# Fitting a Two-Helix Minibinder to a DUF1491 Domain Protein

The target was a DUF1491 domain-containing protein from Hyphomicrobiales, and the binder was a 70-residue minibinder that met it with two helices. All the structures and binding outcomes described here came from a structure prediction model; none was measured in a laboratory.

Target sequence: MFPATCQILMPVLCEDKLGRRARSCKARAWYILPRLTLRRLTLQRWALHGKPNLMWRIKAEIYVQALVRRVNSECIGVIARRGDTDAGGIYVRVNRLDGRSGLLVAFTDMNGERRWRVLASHLTPDDQIEDMLVREIARDPDMWVVEIEDKQGRHFLEEAVEGNWQS

Starting binder sequence: QKEEIREKMDALQEEFSNELSDYRRMMAETRLAGGEGAEEKFKELYKEKVKVRAIFRERFKKLQEELKNA

Computed backbone of the complex, before any changes:
């Protein structure tokens, strides 16, 4: 149905990318053709309707996996609860390994940008964190939990953090 | 050799993520259902989750060190 679009973009981009990216074609998600991983139609639809970057809704699973990969370069992170692949809420627990942890939750601000809200500072007793998580799971059964283990209580998040993490 | 270590790290992450997710689910179900013995069962599940997480931590640290030295 749209072989011409695939032919035009694929040959040129693949050869150029093969020179540097010969490891994978996954970075070509926005060019993906009729049988790509279910995203092709969505990407074309978004490009037709508006601004290019708005169509890149980052699925919760993709964000969580990237976060864990980044954390694991310096300390230990793990997905401690798997949620909905597309739209689950994302919670980050920072476990200090001394009986205290902190908890943050992702939200989207009025400008459409991801931010983090502190639900509990990293000095909060673990049993309070567990009680909070039970309540949050009841509200959103599709949520994700990423657990980061860091004795200093670092969360490694790159977006703005709202609230008092230090106390 | 680094590719093999990364594959092992990915597999370990998936294995333990599934197991830890199961504990989180069971703990939430136990607390929400309530009833006699719910608090004791919740605490027991939590202790088991902590043990599982510790096993993951030790195994993953070894792989991180192997990757650094590869």
């Amino acid at each position: 149905m749209f072989p011409a679009t695939c032919q035009i973009l694929m040959p040129v981009l693949c050869e150029d990318k093969l020179g540097r990216r010969a490891r994978s074609c996954k970075a070509r998600a926005w060019y993906i053709l009729p049988r790509l991983t279910l995203r092709r139609l969505t990407l074309q639809r978004w490009a037709l309707h508006g601004k290019p970057n708005l169509m890149w809704r980052i699925k919760a699973e993709i964000y969580v996996q990237a976060l864990v990969r980044r954390v694991n370069s310096e300390c230990i992170g793990v997905i401690a609860r798997r949620g909905d692949t597309d739209a689950g809420g994302i919670y980050v627990r920072v476990n200090r390994l001394d009986g205290r942890s902190g908890l943050l939750v992702a939200f989207t601000d009025m400008n459409g940008e991801r931010r983090w809200r502190v639900l509990a500072s990293h000095l909060t007793p673990d049993d309070q964190i567990e009680d909070m998580l039970v309540r949050e799971i009841a509200r959103d059964p599709d949520m994700w939990v990423v657990e980061i283990e860091d004795k200093q209580g670092r969360h490694f998040l790159e977006e703005a953090v709202e609230g008092n993490w230090q106390s | 050799q680094k590719e093999e270590i990364r594959e092992k790290m990915d597999a370990l992450q998936e294995e333990f993520s599934n197991e830890l997710s199961d504990y989180r689910r069971m703990m939430a179900e136990t607390r929400l259902a309530g009833g006699e013995g719910a608090e004791e069962k919740f605490k027991e599940l939590y202790k088991e989750k902590v043990k599982v997480r510790a096993i993951f931590r030790e195994r993953f640290k070894k792989l991180q060190e192997e990757l650094k030295n590869a």

## How the starting design sat

Helix 1 of the binder ran along a target strand and then reached a target helix. Q13, S17, L20 and S21 met the strand from the target's G77 to R81 and the loop residue R82 beyond it. R24, A28, R31 and L32 met the target helix that carries E130, V134, I137 and A138.

Helix 2 of the binder covered the neighboring ground. F42, Y46 and K49 faced the target helix at V134 and E130. R53 and R57 paired with the acidic strand residues E147 and E149 of the target, while F56, F60 and K61 lay over its I76. Near the end of the helix, Q64 hydrogen bonded to the target's backbone at N72 and C75. The site was therefore mixed: a nonpolar strip, exposed backbone, and acidic residues close to the target's own arginines, R81, R82 and R93.

## Helix 1 against the strand

The first round made the double mutation L20M/L32Y. L20 had rested on the target's V78 and A80, and L32 on its V134 and A138. The pair was predicted to weaken binding severely, so the parent sequence stayed as it was. The model gave no trustworthy placement for the variant, so its new contacts cannot be read. Both leucines had fitted nonpolar surface, and a change in side-chain size or shape may have upset that fit, but the round cannot say which mutation mattered.

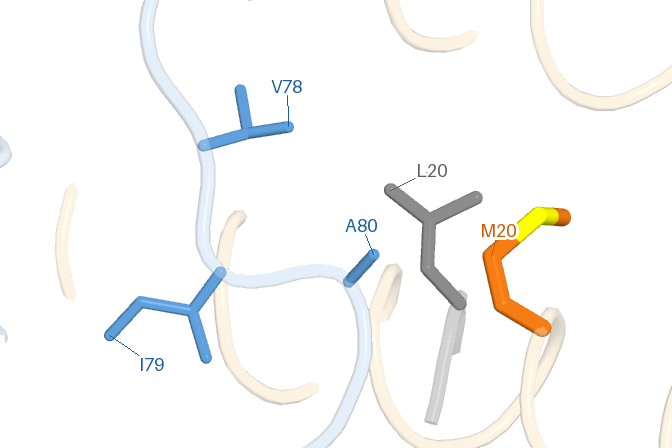
In this close-up of L20M, the old side chain is gray, the new one orange, and the target's V78, I79 and A80 blue. Here and below, any dashes link polar atoms that lie close in one sampled model; the description keeps to bonds found in a majority of the models.

The next round changed one residue, S17L. The serine's side chain had hydrogen bonded to the backbone of the target's I79 and also touched that residue. The mutation was strongly disfavored by the calculation, and the parent sequence was kept. L17 lay against the target's I79, R81 and R82, but the binder shifted. L20 lost V78 and A80, S21 lost its backbone hydrogen bond with A80, and F42 gained only a contact with E130. Leucine's side chain cannot hydrogen bond, which probably contributed.

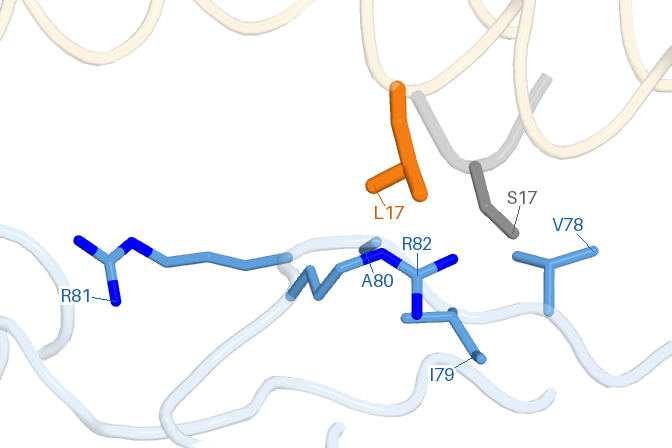
S17L is shown in close-up beside the target's V78, I79, A80, R81 and R82.

## Helix 2 from the N72 loop to V78

Q64K came next. Q64 had used its side chain to hydrogen bond to the target's backbone at N72 and C75. The lysine was expected to reduce affinity by a large margin, and the parent sequence did not change. Yet K64 kept both hydrogen bonds. The losses lay elsewhere: S21 no longer touched R81 or hydrogen bonded to the backbone of R82, and R24 came away from R81. M27 gained E130, A28 gained V134, and Y46 gained a hydrogen bond to D126. The contacts at position 64 do not explain the result.

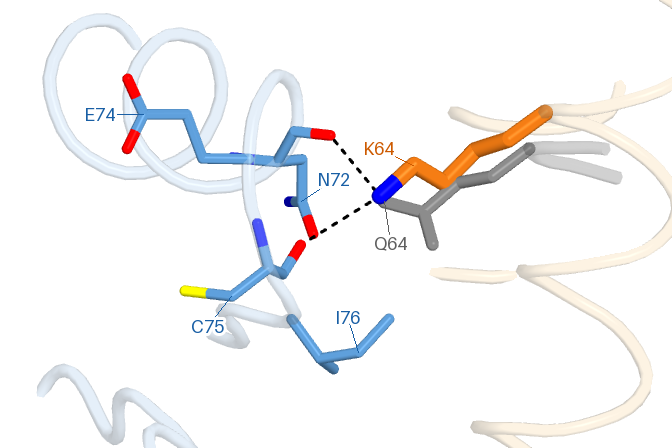
Q64K is shown in close-up with the target's N72, E74, C75 and I76.

The following round paired L20I with F56Y. L20 still covered the target's V78 and A80, and F56 lay over its I76 and V78. The calculation strongly disfavored the pair, leaving the parent sequence in place. No reliable arrangement emerged from which to read new contacts. Isoleucine is nonpolar like leucine but branched differently, while tyrosine adds a polar hydroxyl beside nonpolar neighbors. Either change could have hurt, and the two were not separated.

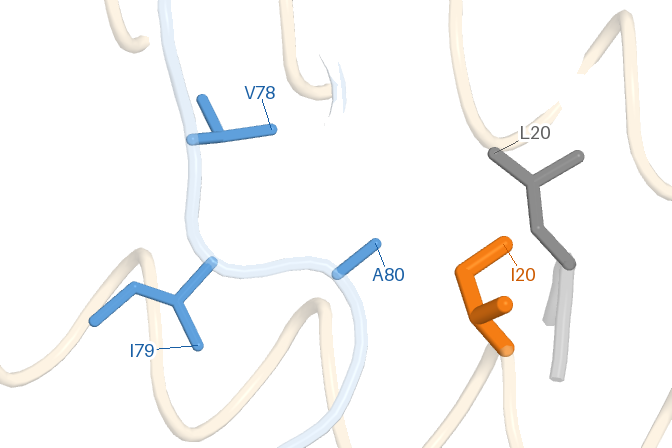
L20I is shown in close-up with the target's V78, I79 and A80.

## The E149 pairing and the turn at R82

L32F/R57L altered both helices. L32 had touched the target's V134 and A138. R57 had lain against I76 and E149 and formed a salt bridge with E149. Together the mutations were predicted to weaken binding greatly, and neither was carried forward. The model could not place this variant dependably either. R57L removed the positive charge that had paired with E149, a plausible cost, though the bulkier F32 may have shared the blame.

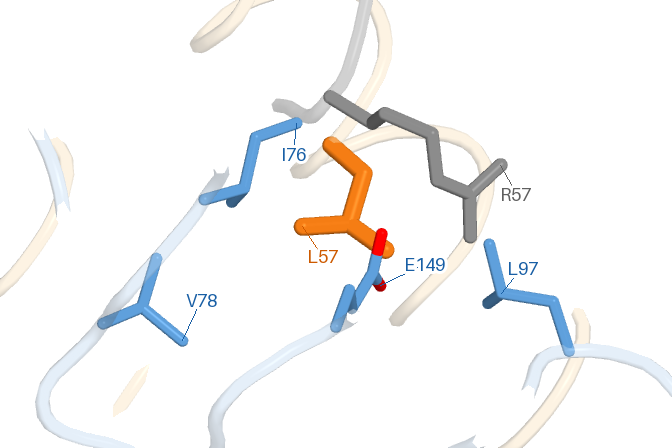
R57L is shown in close-up with the target's I76, V78, L97 and E149.

S21W/A28Y then put large aromatic side chains at two small positions. S21 had formed a backbone hydrogen bond with the target's A80, touched R81, and used its side chain to hydrogen bond to the backbone of R82. A28 had rested on I137. A steep loss of affinity was expected, so the parent sequence again stood. With no dependable pose, new contacts remained unknown. Sheer size is the likeliest difficulty, but the round does not show at which position.

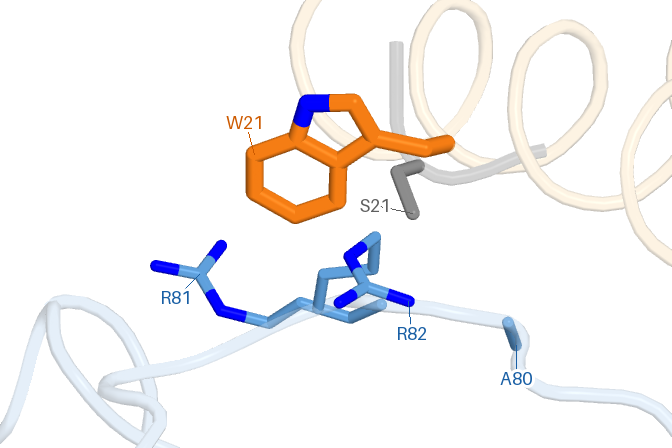
S21W is shown in close-up with the target's A80, R81 and R82.

## The two ends of helix 1

Q13W/M27R was the next double mutation. Q13 had hydrogen bonded to the backbone of the target's G77 and covered V78, whereas M27 had only grazed E130. The calculation disfavored the pair strongly, and it was dropped. The variant's position was too uncertain to show contacts. An arginine near acidic E130 looks reasonable on charge alone, so the much larger W13 is one suspect, but the round did not test it by itself.

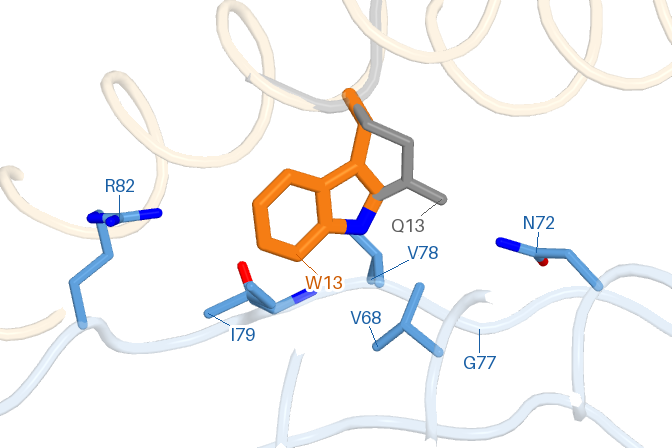
Q13W, laid onto the earlier design's pose, is shown near the target's V68, N72, G77, V78, I79 and R82.

Another round returned to position 13 with Q13L/R31Y. Q13 had the contacts just described, and R31 had formed a salt bridge with the target's D131 while resting on V134. The pair was favored by the calculation and became the new parent sequence. L13 gave up the hydrogen bond to G77 but kept V78. Y31 gave up D131 and lay against V134, R135 and A138. Elsewhere, R53 moved away from the like-charged R93, and R57 lost its contact with I76. Nonpolar and aromatic side chains probably suited these surfaces, although the gain cannot be divided between the two mutations.

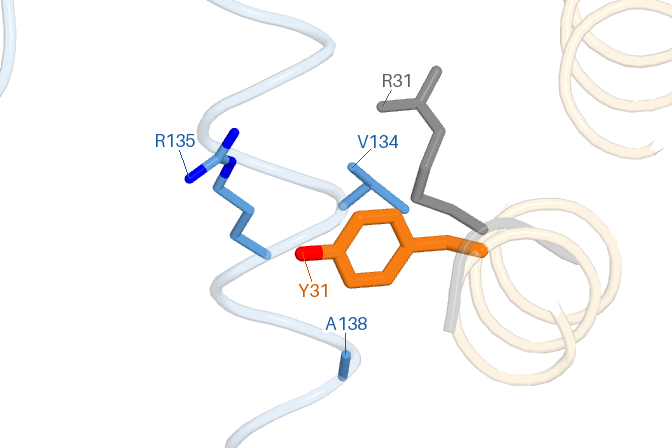
R31Y is shown with the old binder laid onto the new pose, beside the target's V134, R135 and A138.

S17Y/L20M was made on that parent. S17 still hydrogen bonded to the backbone of the target's I79 and touched it, and L20 still covered V78 and A80. Binding was predicted to weaken sharply, and the parent sequence was unchanged. The model again offered no secure placement. Tyrosine has a hydroxyl, as serine does, but is far larger, so crowding is a reasonable suspicion. L20M was also present, however, and its separate effect is unknown.

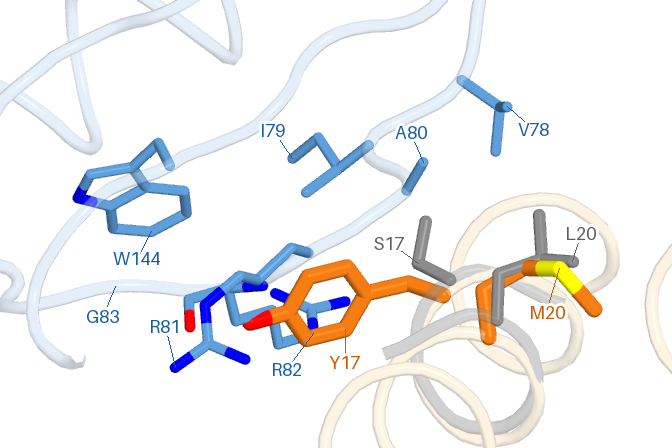
S17Y and L20M, laid onto the earlier design's pose, are shown near the target's V78, I79, A80, R81, R82, G83 and W144.

## The V134 to A138 helix and its neighbors

Y31F/Q64L joined a subtle change to a more drastic one. Y31 touched the target's V134, R135 and A138, and Q64 hydrogen bonded to the backbone of N72 and C75. The pair was expected to reduce affinity greatly and was not adopted. F31 kept all three of its neighbors, but L64 held no lasting contact with the target. Leucine cannot supply the lost side-chain hydrogen bonds, a likely part of the problem, though Y31F was not tested alone.

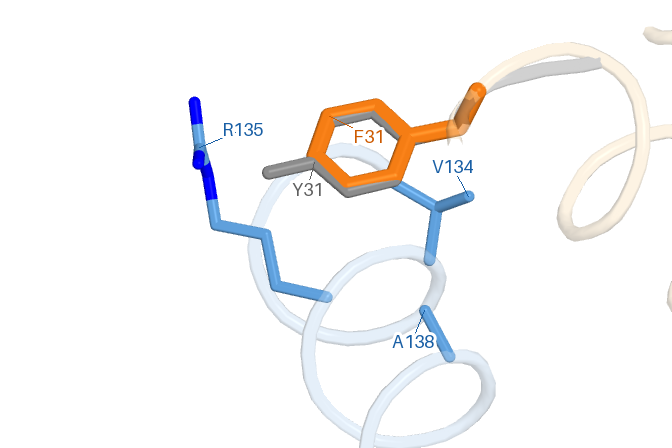
Y31F is shown with the old binder laid onto the new pose, beside the target's V134, R135 and A138.

L32D/F56Y followed. In the current parent, L32 touched only the target's A138, while F56 still covered I76 and V78. The calculation disfavored this combination heavily, and the parent sequence remained. No pose was firm enough to interpret. Placing a negative charge beside nonpolar A138 was probably unfavorable, but F56Y came with it, as it had earlier with L20I, so its own effect stayed hidden.

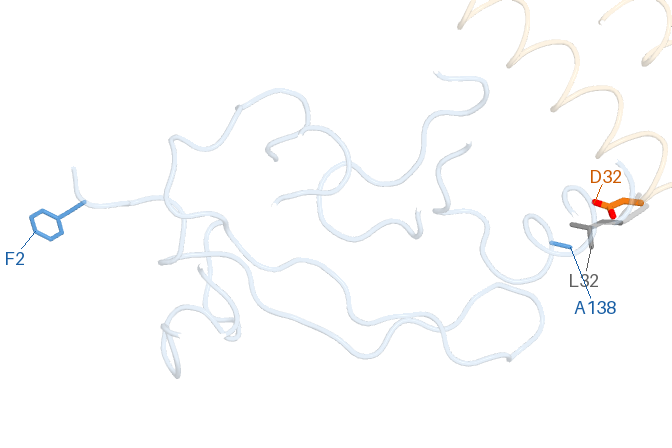
L32D is shown in close-up with the target's F2 and A138.

L32M/R57N tested milder replacements. L32 rested on A138, and R57 touched E149 and formed a salt bridge with it. Even so, binding was predicted to weaken severely, and the parent sequence was retained. M32 kept A138, and N57 hydrogen bonded to E149. But L13 lost V78, S17 lost its contact with I79, and S21 exchanged its hydrogen bond to the backbone of R82 for one to that of A80. R53 again came close to like-charged R93. Neutral asparagine cannot replace arginine's charge pairing, a probable cost, with L32M's share unresolved.

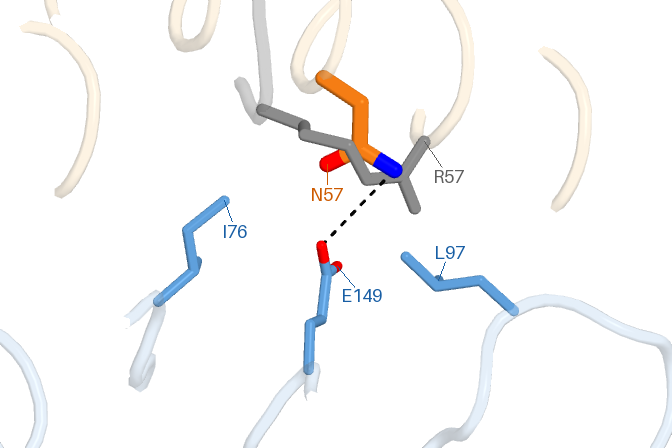
R57N is shown in close-up with the target's I76, L97 and E149.

## The acidic residues around E130 and E149

Y46R brought another positive charge to the target's acidic helix. Y46 had lain against E130. The mutation was predicted to leave binding essentially unchanged, so it was not carried forward. R46 touched D127 and E130 and formed a salt bridge with D127, while R24 gained one with E147. The new charge pairing may simply have offset the loss of the aromatic contact.

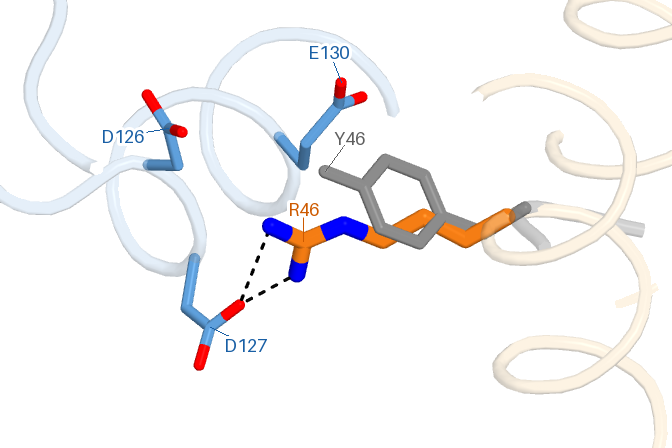
Y46R is shown in close-up with the target's D126, D127 and E130.

R24Y made the opposite kind of exchange. R24 had formed a salt bridge with the target's E130 and touched I137, but sat near like-charged R93. The calculation found no real difference, and R24 stayed in the parent sequence. Y24 lay against A80, L133 and I137, while M27 gained V134 and R57 regained I76. Added nonpolar contact may have balanced the missing salt bridge.

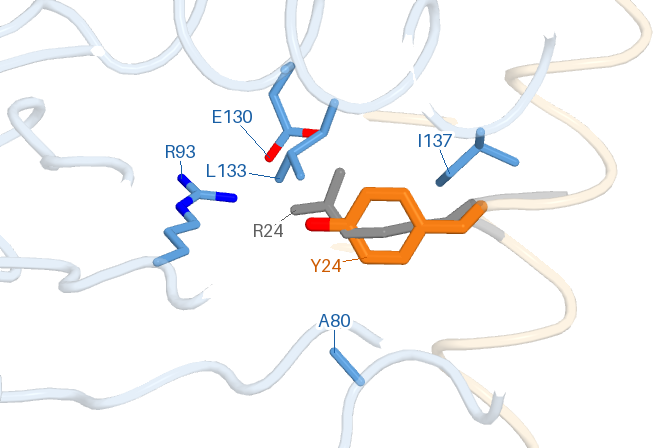
R24Y is shown with the old binder laid onto the new pose, beside the target's A80, R93, E130, L133 and I137.

R53N/F60Y came next. R53 touched the target's V78 and E149 and formed salt bridges with both E147 and E149. F60 lay over N72 and I76. This pair was expected to reduce affinity, and the parent sequence was kept. N53 retained only a hydrogen bond to E149, whereas Y60 touched the same two residues as before. The loss of positive charge beside two acidic residues is the likelier reason, although the mutations were not separated.

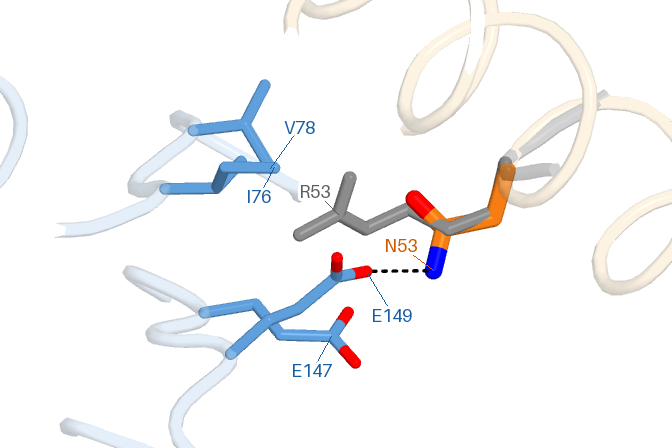
R53N is shown in close-up with the target's I76, V78, E147 and E149.

## The backbone from A80 to R82

S21T was a small, single change. S21 formed a backbone hydrogen bond with the target's A80, touched R81, and hydrogen bonded through its side chain to the backbone of R82. The mutation was predicted to strengthen binding, and T21 entered the parent sequence. T21 kept R81 and the hydrogen bond to R82, though the backbone bond to A80 was absent from this model. Threonine retains serine's hydroxyl and adds a methyl group, which may have helped the fit.

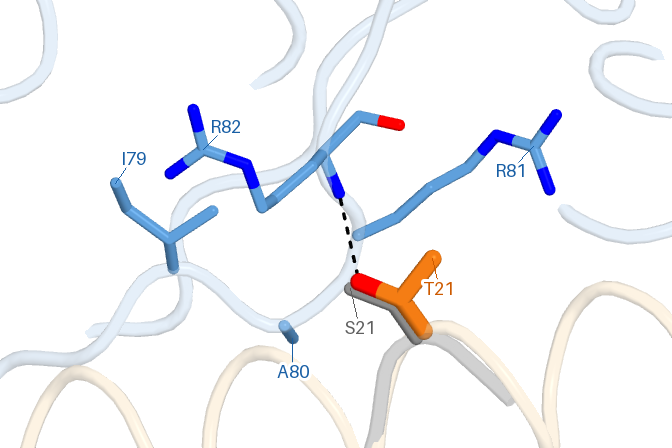
S21T is shown in close-up with the target's I79, A80, R81 and R82.

## The nonpolar strip at I76 and V78

F16A/K61L changed one residue on each helix. F16 had held no lasting contact with the target, while K61 had lain against its I76. Greater affinity was expected, and both mutations were carried forward. A16 touched V78 only lightly, and L61 kept I76. A nonpolar leucine probably suits I76 better than a charged lysine does, but this round alone could not divide the gain.

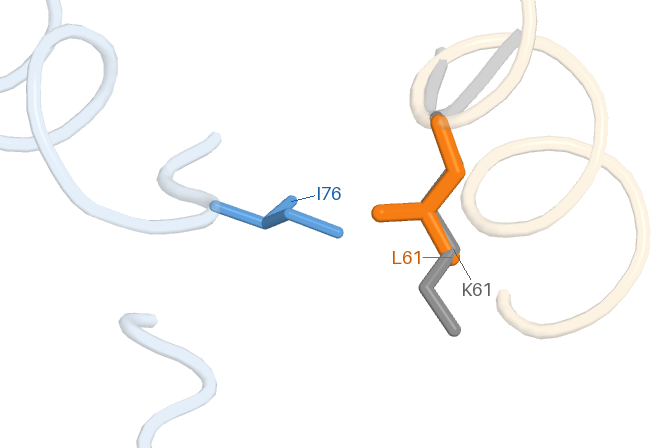
K61L is shown in close-up with the target's I76.

A16F restored the phenylalanine while leaving L61 in place. The alanine it replaced made only that light contact with the target's V78. The reversal was disfavored by the calculation, and A16 stayed. F16 now lay against V78, but the binder shifted: L20 and F56 both lost V78, and R53 lost its contact with E147. The bulky ring probably displaced better-placed neighbors. This round also isolated position 16, showing that, with L61 present, alanine was preferred there.

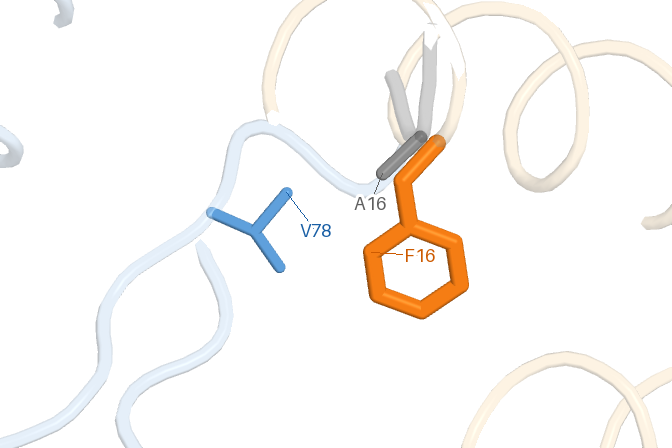
A16F is shown in close-up with the target's V78.

## The final design

The best design was the parent sequence that entered that last round. It differed from the start by Q13L, F16A, S21T, R31Y and K61L, and was expected to enhance affinity greatly over the starting design. In its model, T21 again formed the backbone hydrogen bond with the target's A80.

Final binder sequence: QKEEIREKMDALLEEASNELTDYRRMMAETYLAGGEGAEEKFKELYKEKVKVRAIFRERFLKLQEELKNA

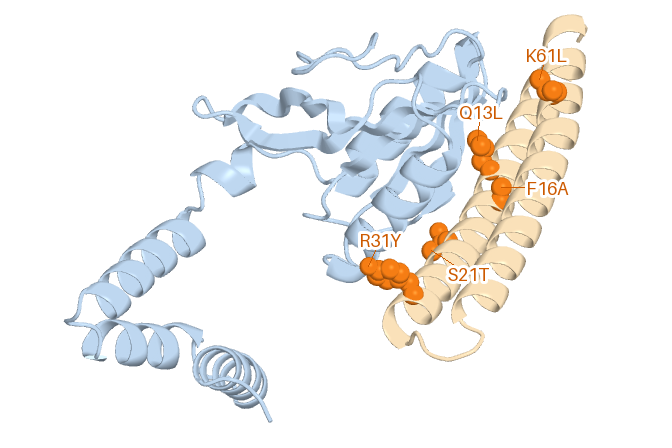
The whole final complex is shown with the target pale blue, the binder pale orange, and the side chains changed by Q13L, F16A, S21T, R31Y and K61L as orange spheres over a site that includes the target's I76, V78 and V134.

## What this target wants from a binder

Along the target's strand, the predictions favor small hydroxyl side chains at binder positions 17 and 21, where they hydrogen bond to the backbone of I79 and R82. S17L was strongly disfavored on its own, and S21T was favored on its own. Large aromatics at these positions appeared only in failed pairs, so they merit caution rather than a firm ban.

The target's nonpolar strip, I76 and V78, is met by L13, L20, F56, F60 and L61. Leucine at 13 and 61 came with gains, but each had a partner mutation. Position 16 is clearer: a small alanine is preferred, because phenylalanine gained V78 at its neighbors' expense. Replacements at L20 and F56 always accompanied losses, yet always in pairs, so keeping both is prudent but not proven necessary.

Against the target's helix, Y31 suits V134, R135 and A138, and L32 is best left alone, since every pair that changed it fared far worse. Arginines at 53 and 57 match the acidic E147 and E149, and losing their charge coincided with weaker predicted binding. Charge matters less at 24 and 46, where arginine and tyrosine were predicted to perform about equally. Q64 should stay: lysine alone was strongly disfavored even with its hydrogen bonds intact, a reminder that keeping a contact does not guarantee keeping predicted affinity.